The binding site on this bacterial YlxR family protein is crowded with arginines and lysines, so an antibody must accommodate both their positive charges and their long, flexible stems.

Target sequence: MKTGRKKPGHIPERTCIGCNGKFAKSTLVRFVLTKDENLLADPLQSKPGRGVYLCKKMSCTEQAVKRKRLNRAFRRNLRDEVYNELMKAVKSYE

Starting antibody Fv: VH: QVQLVQSGAEVKKPGSSVKVSCKASGYTFTDDYINWVRQAPGQGLEWMGEIDPYLDRTYYNEKFKAKATITADKSTSTAYMELSSLRSEDTAVYYCAREDHDNPGVFAYWGQGTTVTVSS VL: DIQMTQSPSSLSASVGDRVTITCRASQDDDINLNWYQQKPGKAPKLLIYYDNNLQSGVPSRFSGSGSGTDFTFTISSLQPEDIATYFCQQFNRDSITFGGGTKVEIK

Here is the predicted structure of the unmutated complex.
């Protein structure tokens, strides 16, 4: 057995910024923030820098938009356009 | 394994400055924010500020904005905090802590602390 | 700015006792709370994050609960190795604030 990576109890988990629930990383959508403060979807979960995770369901995204959870995660006041792009991106996964 | 190793203890005179280092290993340095937290003798913890080493952006607790300057060097995976115009009330242990990008606001990994003593 | 009022500031309890520590936020501004243990001369150690999530490797006798402005940390059965100071720490959009700490002793 390879150390840590193959054990079921060590499957990487991440917190959804919408519901604060903890889920297997593969079930979530990742987003990163660019230097210009634009949001990029990261479907392969490979882009550098700080990212955030969301459940693939719109209710979690709606909660994140309502509570401004991107602002909290990235420590800055992000434009409403960024949140609109988040909504569009998650909707495309449905 | 994630490790944050801080520079050694400092004894300083009032009016001088000090620069504390925090060398990170065991993860990609630019993936997570580095935070600085102080603890005066026998007292609680105070958050001072943070740096995003990927975007090279800092965010300060307003209380410390004129006192502290936080920087990072990506090439050495090291964060720094410089304290200026030291006074006796700046005597404290100063910690760096990694804020995990997966859990914003959560500090699972801490440096060992750097004691700064300011005395005349 | 969010102030965290942590109580009690100290307590003494017997091995096996249930210990409860509270933190109250000055306002409800989308707060989540973390709990740390600090032993003398050591950095804080994360126990609970986002109100009620147990950090990996932390014993299950530690738990957190609460939401909004009122948060509770519980040690279900106090052990000798739990002698430490415990801190809450809030996180919201604008700030990170620690509570004043609770020193826990065995009597």
């Amino acid at each position: 057995m390879k150390t840590g990576r193959k054990k079921p109890g060590h499957i990487p988990e991440r917190t959804c910024i919408g519901c604060n629930g903890k889920f297997a990383k593969s079930t979530l959508v990742r987003f990163v923030l660019t230097k210009d403060e634009n949001l990029l979807a990261d479907p392969l979960q490979s882009k550098p820098g700080r990212g955030v995770y969301l459940c693939k369901k719109m209710s979690c995204t709606e909660q994140a938009v309502k509570r401004k959870r991107l602002n909290r995660a990235f420590r800055r006041n992000l434009r409403d356009e960024v949140y609109n792009e988040l909504m569009k991106a998650v909707k495309s996964y449905e | 394994q994630v490790q944050l190793v801080q520079s050694g203890a400092e004894v300083k005179k009032p009016g001088s400055s000090v620069k504390v280092s925090c060398k990170a290993s065991g993860y990609t340095f630019t993936d997570d924010y580095i935070n600085w937290v102080r603890q005066a003798p026998g007292q609680g913890l105070e958050w001072m500020g943070e740096i995003d080493p990927y975007l090279d952006r800092t965010y300060y607790n307003e209380k410390f904005k004129a006192k502290a300057t936080i920087t990072a060097d990506k090439s050495t995976s090291t964060a720094y905090m410089e304290l200026s115009s030291l006074r006796s009330e700046d005597t404290a242990v100063y910690y760096c802590a990694r804020e995990d990008h997966d859990n914003p606001g959560v500090f699972a990994y801490w440096g060992q602390g750097t004691t700064v003593t300011v005395s005349s | 700015d969010i102030q965290m009022t942590q109580s009690p500031s100290s307590l003494s309890a017997s091995v096996g006792d249930r210990v409860t520590i509270t933190c109250r936020a000055s306002q409800d501004d989308d707060i989540n709370l973390n709990w740390y243990q600090q032993k003398p001369g050591k950095a804080p150690k994360l126990l609970i994050y986002y109100d009620n999530n147990l950090q990996s490797g932390v014993p299950s006798r530690f738990s957190g609960s609460g939401s909004g402005t009122d948060f509770t940390f519980t040690i279900s059965s106090l052990q000798p190795e739990d002698i430490a100071t415990y801190f809450c720490q809030q996180f919201n959009r604008d700030s990170i604030t620690f509570g004043g700490g609770t020193k826990v002793e065995i009597k």

All structures, and all judgments of whether binding changed, were computed rather than measured. Residues are numbered sequentially along each chain, and each round began from the baseline, the best design up to that point.

The first round swapped heavy-chain Pro104 to His and light-chain Asp30 to Ile, and predicted affinity fell sharply. The proline had rested on target Ala73, while the aspartate had formed salt bridges with target Arg67, Arg69 and Arg72. The variant could not be placed reliably, so added bulk and lost charge were both only suspects.

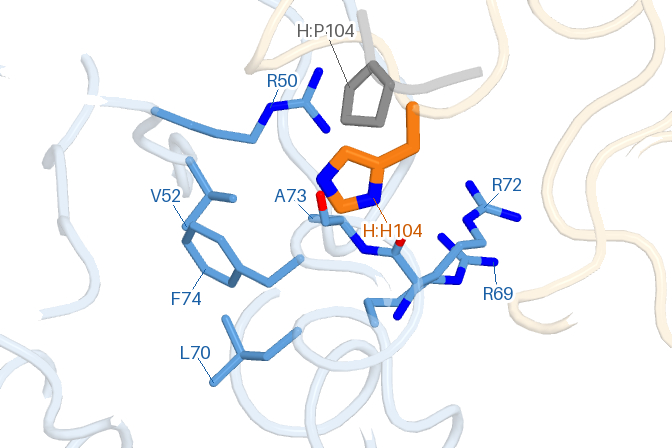
Heavy-chain Pro104 to His, laid onto the baseline pose near target Arg72, Ala73 and Phe74, with the old side chain gray, the new one orange and target residues blue. Throughout, dashed lines are the polar contacts of just the one model drawn; a bond that most other predictions lack is treated as absent in the text.

Heavy-chain Leu55 to Tyr with light-chain Phe91 to Ala increased binding, according to the structural model. Leucine had packed against target Lys35; tyrosine kept that contact, added Thr34 and hydrogen-bonded to the backbone of Leu33. The alanine gave up most of phenylalanine's packing against target Arg72 and Arg75. Tyrosine's longer, polar reach seemed the likelier benefit, though it was not isolated. Both swaps were kept.

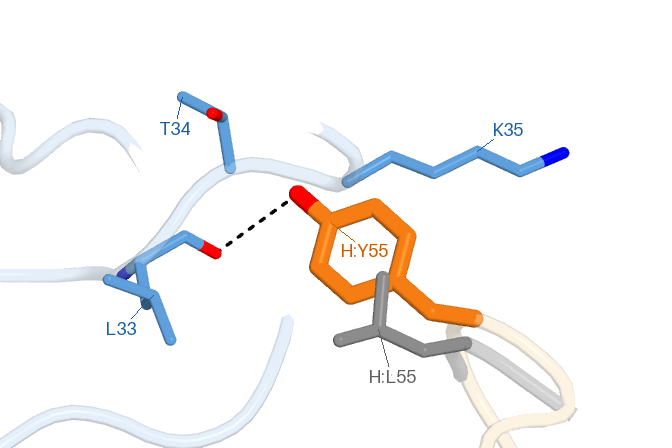
Heavy-chain Leu55 to Tyr beside target Leu33, Thr34 and Lys35.

Next came heavy-chain Asp31 to Glu with light-chain Arg93 to Met, which worsened expected binding. Either acid only grazed target Gly49 and Arg50. Arg93 had packed against target Lys68 and made a backbone hydrogen bond to Arg72, whereas methionine lay against Asn71, Arg76 and Asn77. Light-chain Asp30 also lost its salt bridge to target Arg67, which may have contributed.

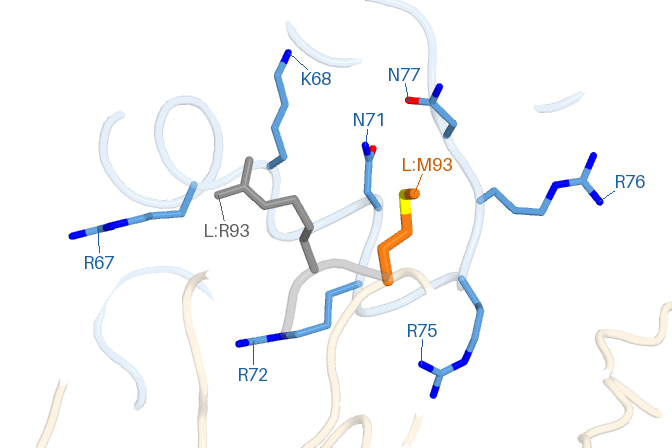
Light-chain Arg93 to Met among target Lys68, Asn71, Arg72 and Arg76.

With light-chain Arg93 to Val alone, the modelled interaction suffered badly, and no dependable pose emerged. A short, branched side chain may have been unable to reproduce arginine's fit along the target helix.

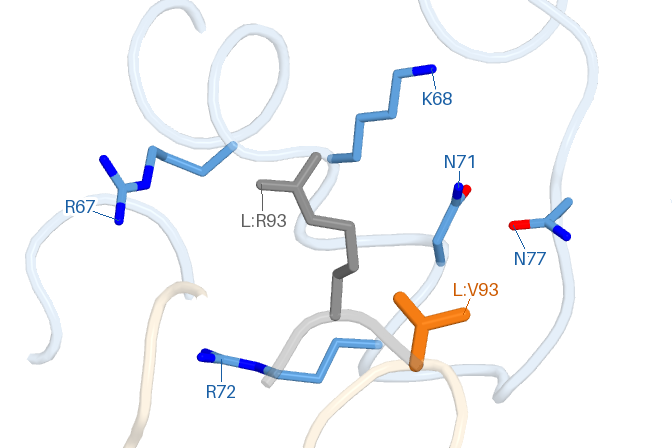
Light-chain Arg93 to Val near target Lys68, Asn71 and Arg72.

When heavy-chain Tyr55 to Phe and Asp102 to Ala joined light-chain Asn92 to Asp, predicted binding went far down. This removed the hydroxyl near target Leu33 and the carboxylate paired with target Arg14, but without a trustworthy structure the blame could not be divided.

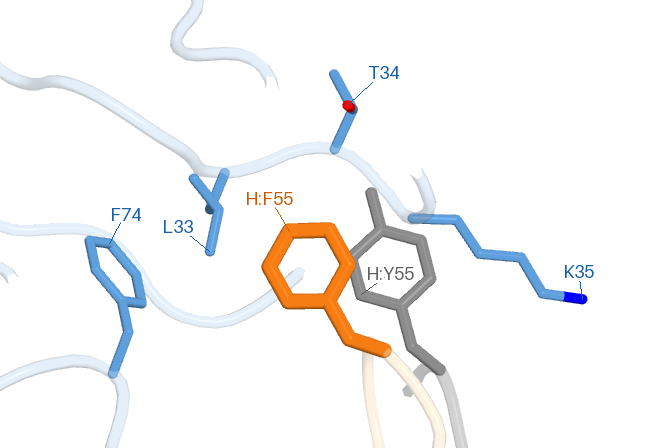
Heavy-chain Tyr55 to Phe, laid onto the baseline pose by target Leu33, Thr34 and Lys35.

Engineered into the baseline by itself, light-chain Asn92 to Asp greatly loosened computed binding and left the pose uncertain. The asparagine had only brushed target Arg72, so its contacts did not explain the loss. Evidently a nearby arginine did not guarantee a welcome for an acid.

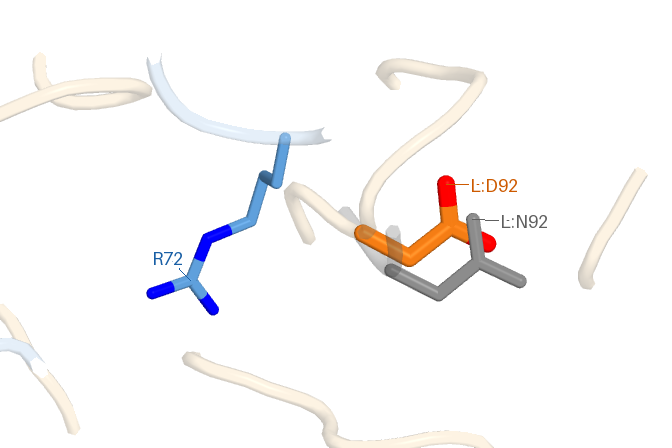
Light-chain Asn92 to Asp beside target Arg72.

For heavy-chain Tyr33 to Asp with Tyr55 to Phe, predicted affinity fell steeply, and the complex could not be modelled with confidence. Tyr33 had packed against target Arg50 and Phe74. Losing that ring, or the hydroxyl at heavy-chain position 55, could have been responsible.

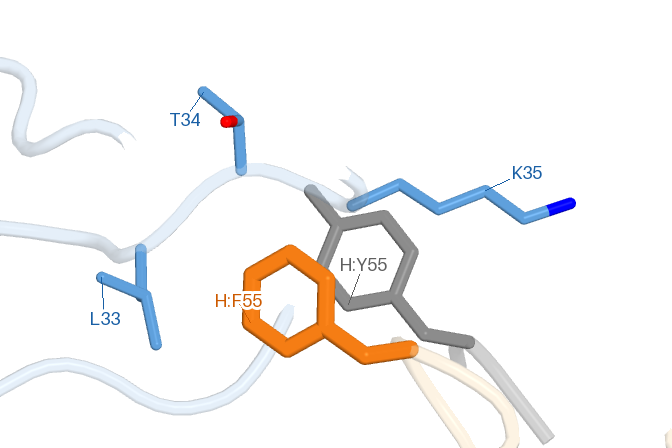
Heavy-chain Tyr55 to Phe, overlaid on the baseline pose with target Leu33, Thr34 and Lys35.

Heavy-chain Tyr33 to Arg with His101 to Glu increased binding in the model. The arginine packed against target Arg75 and hydrogen-bonded to the Ala73 backbone, despite the like charges of Arg50 and Arg75. Where histidine had made only glancing contacts, glutamate formed a salt bridge with target Lys2, packed against Arg50 and bonded to the Gly51 backbone. These gains perhaps outweighed the repulsion, and both swaps entered the baseline.

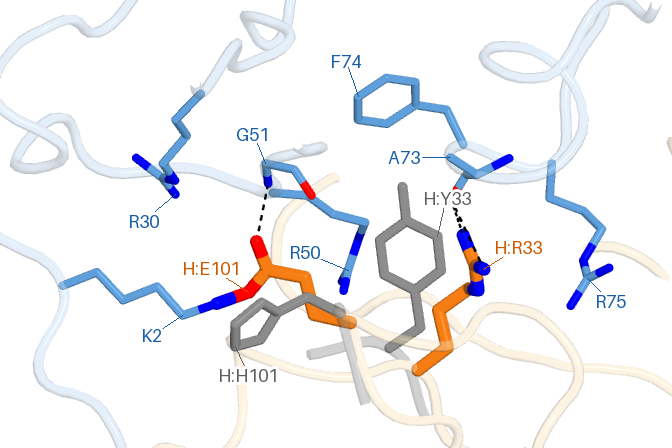
Heavy-chain Tyr33 to Arg and His101 to Glu among target Lys2, Arg50, Gly51, Ala73 and Arg75.

Then came heavy-chain Asp32 to Tyr with light-chain Arg93 to Val, which made expected binding far worse and gave no reliable pose. Asp32 had paired with target Arg5, and Arg93 had leaned on target Lys68. The valine, already damaging alone, was the stronger suspect.

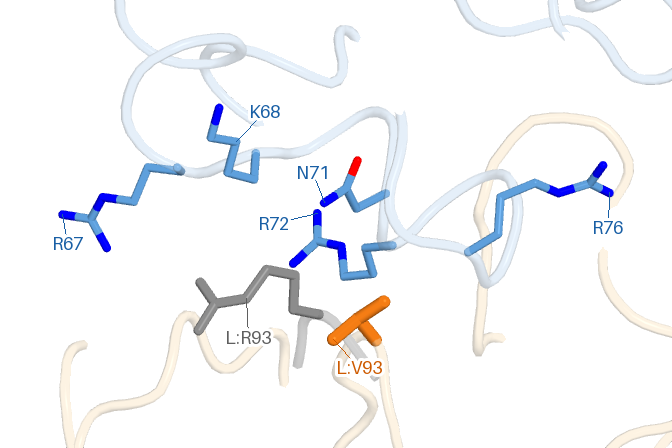
Light-chain Arg93 to Val near target Lys68, Arg72 and Arg76.

With heavy-chain Glu99 to Lys and Glu101 to Asp, the computed interaction suffered heavily. The first swap reversed a charge paired with target Arg75, and the second shortened the side chain reaching target Lys2 and Gly51. Either could have hurt, but the new geometry was too uncertain to say.

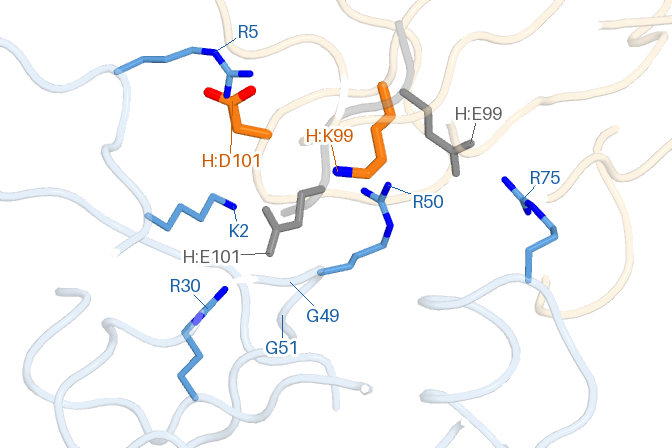
Heavy-chain Glu99 to Lys and Glu101 to Asp, laid onto the baseline pose near target Lys2, Arg50 and Arg75.

On swapping heavy-chain Tyr54 to Met and Tyr55 to Phe, predicted binding dropped a long way, with no credible placement. Tyr54 had covered target Lys35 and Gly49, where a flexible methionine might have fitted less well than a flat ring. Phenylalanine again lacked the hydroxyl to bond with target Leu33.

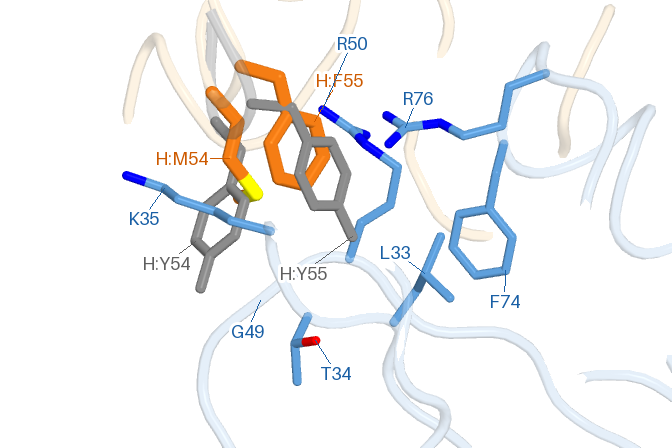
Heavy-chain Tyr54 to Met and Tyr55 to Phe by target Leu33, Lys35 and Gly49.

Built into the baseline together, heavy-chain Asp52 to Glu and light-chain Tyr49 to Gly and Tyr50 to Phe tightened modelled binding. The longer acid switched its salt bridge from target Arg50 to Arg76, while Arg50 gained a hydrogen bond to the backbone of heavy-chain Glu99. The light-chain swaps shed contacts with target Lys22 and Asn20, so the rearrangement around the acid was a plausible, unproven cause. All three were carried forward.

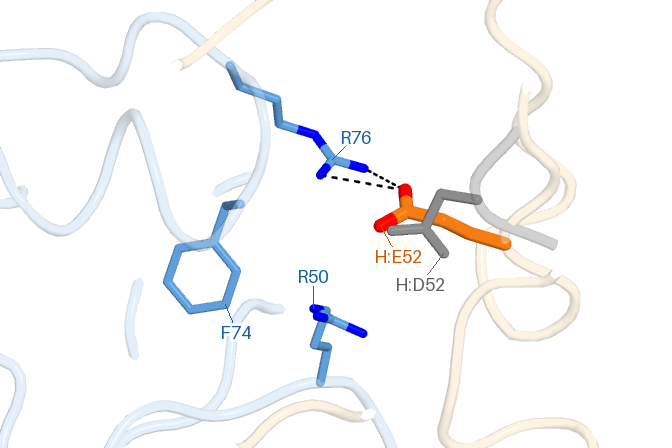
Heavy-chain Asp52 to Glu with target Arg50, Phe74 and Arg76.

For heavy-chain Glu52 to Asp and Pro104 to Ala with light-chain Asn92 to Asp, predicted affinity fell far below the baseline. The shortened acid returned from target Arg76 to Arg50, which lost its bonds to heavy-chain Glu99. Alanine still touched target Ala73, and light-chain Asp92, previously harmful alone, hardly met the target.

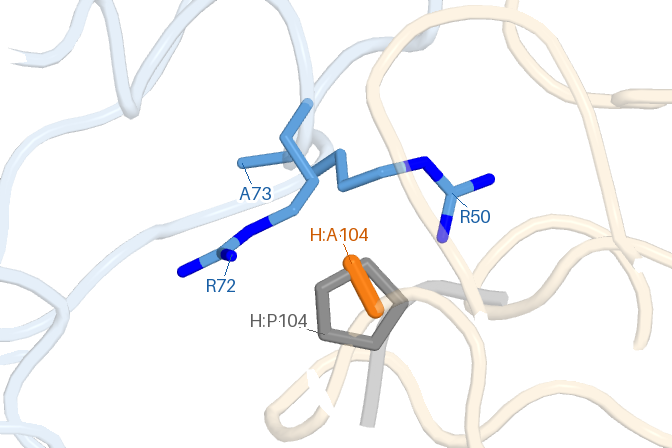
Heavy-chain Pro104 to Ala near target Arg50, Arg72 and Ala73.

Heavy-chain Asp32 to Tyr, now alone, increased binding according to the model and was kept. The aspartate had already lost its bridge to target Arg5, and tyrosine merely skimmed Arg14 and Arg50. The benefit may have been indirect, since the backbones of heavy-chain Glu101 and Asp102 gained hydrogen bonds to target Arg50.

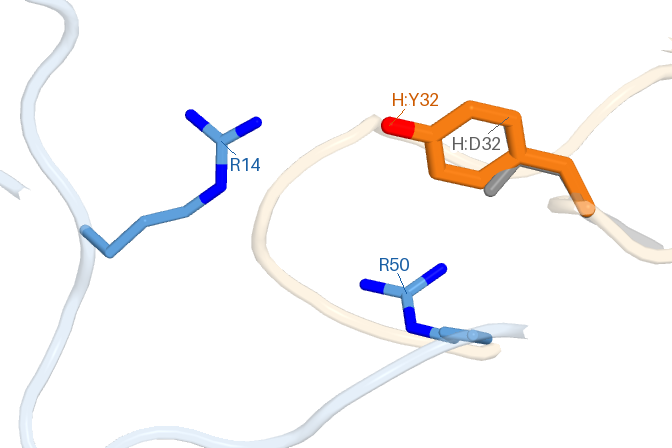
Heavy-chain Asp32 to Tyr beside target Arg14 and Arg50.

Another round combined heavy-chain Tyr55 to Leu and Glu101 to His with light-chain Phe50 to Tyr, which greatly worsened expected binding. Leucine held target Lys35 but lost Leu33 and Thr34, and histidine traded a backbone bond to target Arg50 for packing against Arg14. The restored tyrosine's hydrogen bonds to target Asn20 and Arg72 apparently could not compensate.

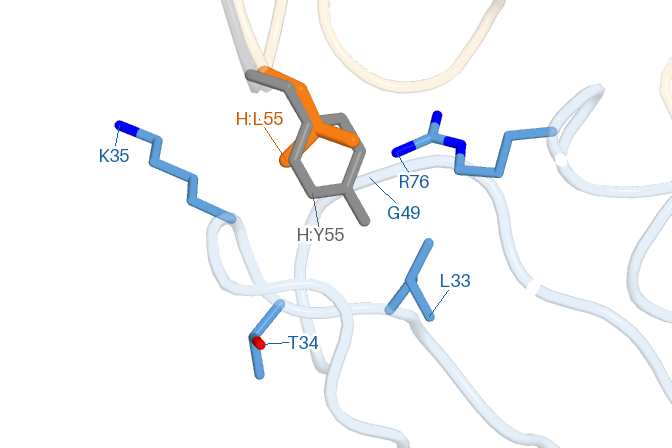
Heavy-chain Tyr55 to Leu beside target Leu33, Thr34 and Lys35.

The best design therefore carried heavy-chain Tyr32, Arg33, Glu52, Tyr55 and Glu101 with light-chain Gly49, Phe50 and Ala91. Its interface was confidently modelled, and it was predicted to bind far better than the start.

Its sequence: VH: QVQLVQSGAEVKKPGSSVKVSCKASGYTFTDYRINWVRQAPGQGLEWMGEIEPYYDRTYYNEKFKAKATITADKSTSTAYMELSSLRSEDTAVYYCAREDEDNPGVFAYWGQGTTVTVSS VL: DIQMTQSPSSLSASVGDRVTITCRASQDDDINLNWYQQKPGKAPKLLIGFDNNLQSGVPSRFSGSGSGTDFTFTISSLQPEDIATYFCQQANRDSITFGGGTKVEIK

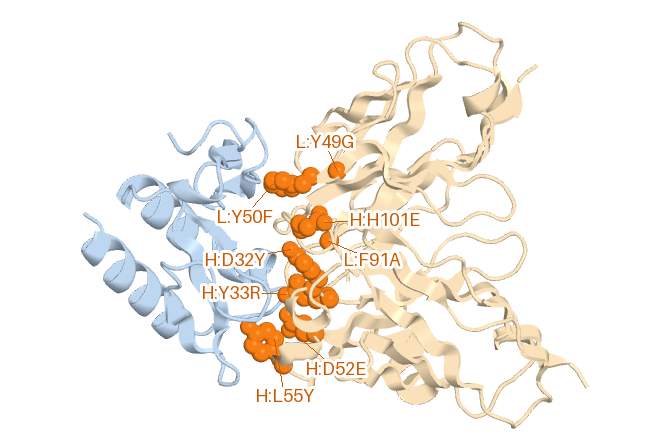
The whole final complex, with the target pale blue, the binder pale orange and side chains that differ from the start as orange spheres.

The predictions favored precisely placed acids: heavy-chain Glu50, Glu52 and Glu99 facing target Arg75, Arg76 and Arg50, respectively, and light-chain Asp30 facing target Arg69 and Arg72. They also favored backbone hydrogen bonds from heavy-chain residues 100 to 102 to target Arg50, and tyrosines at heavy-chain 54 and 55 around target Lys35. Every variant that gave up heavy-chain Tyr55 fared far worse, though always alongside other swaps, as did those replacing heavy-chain Pro104. Charge alone was a poor guide, since heavy-chain Arg33 was accepted among target arginines while bonding to the backbone. The clearest things to avoid were aspartate at light-chain 92 and valine in place of light-chain Arg93.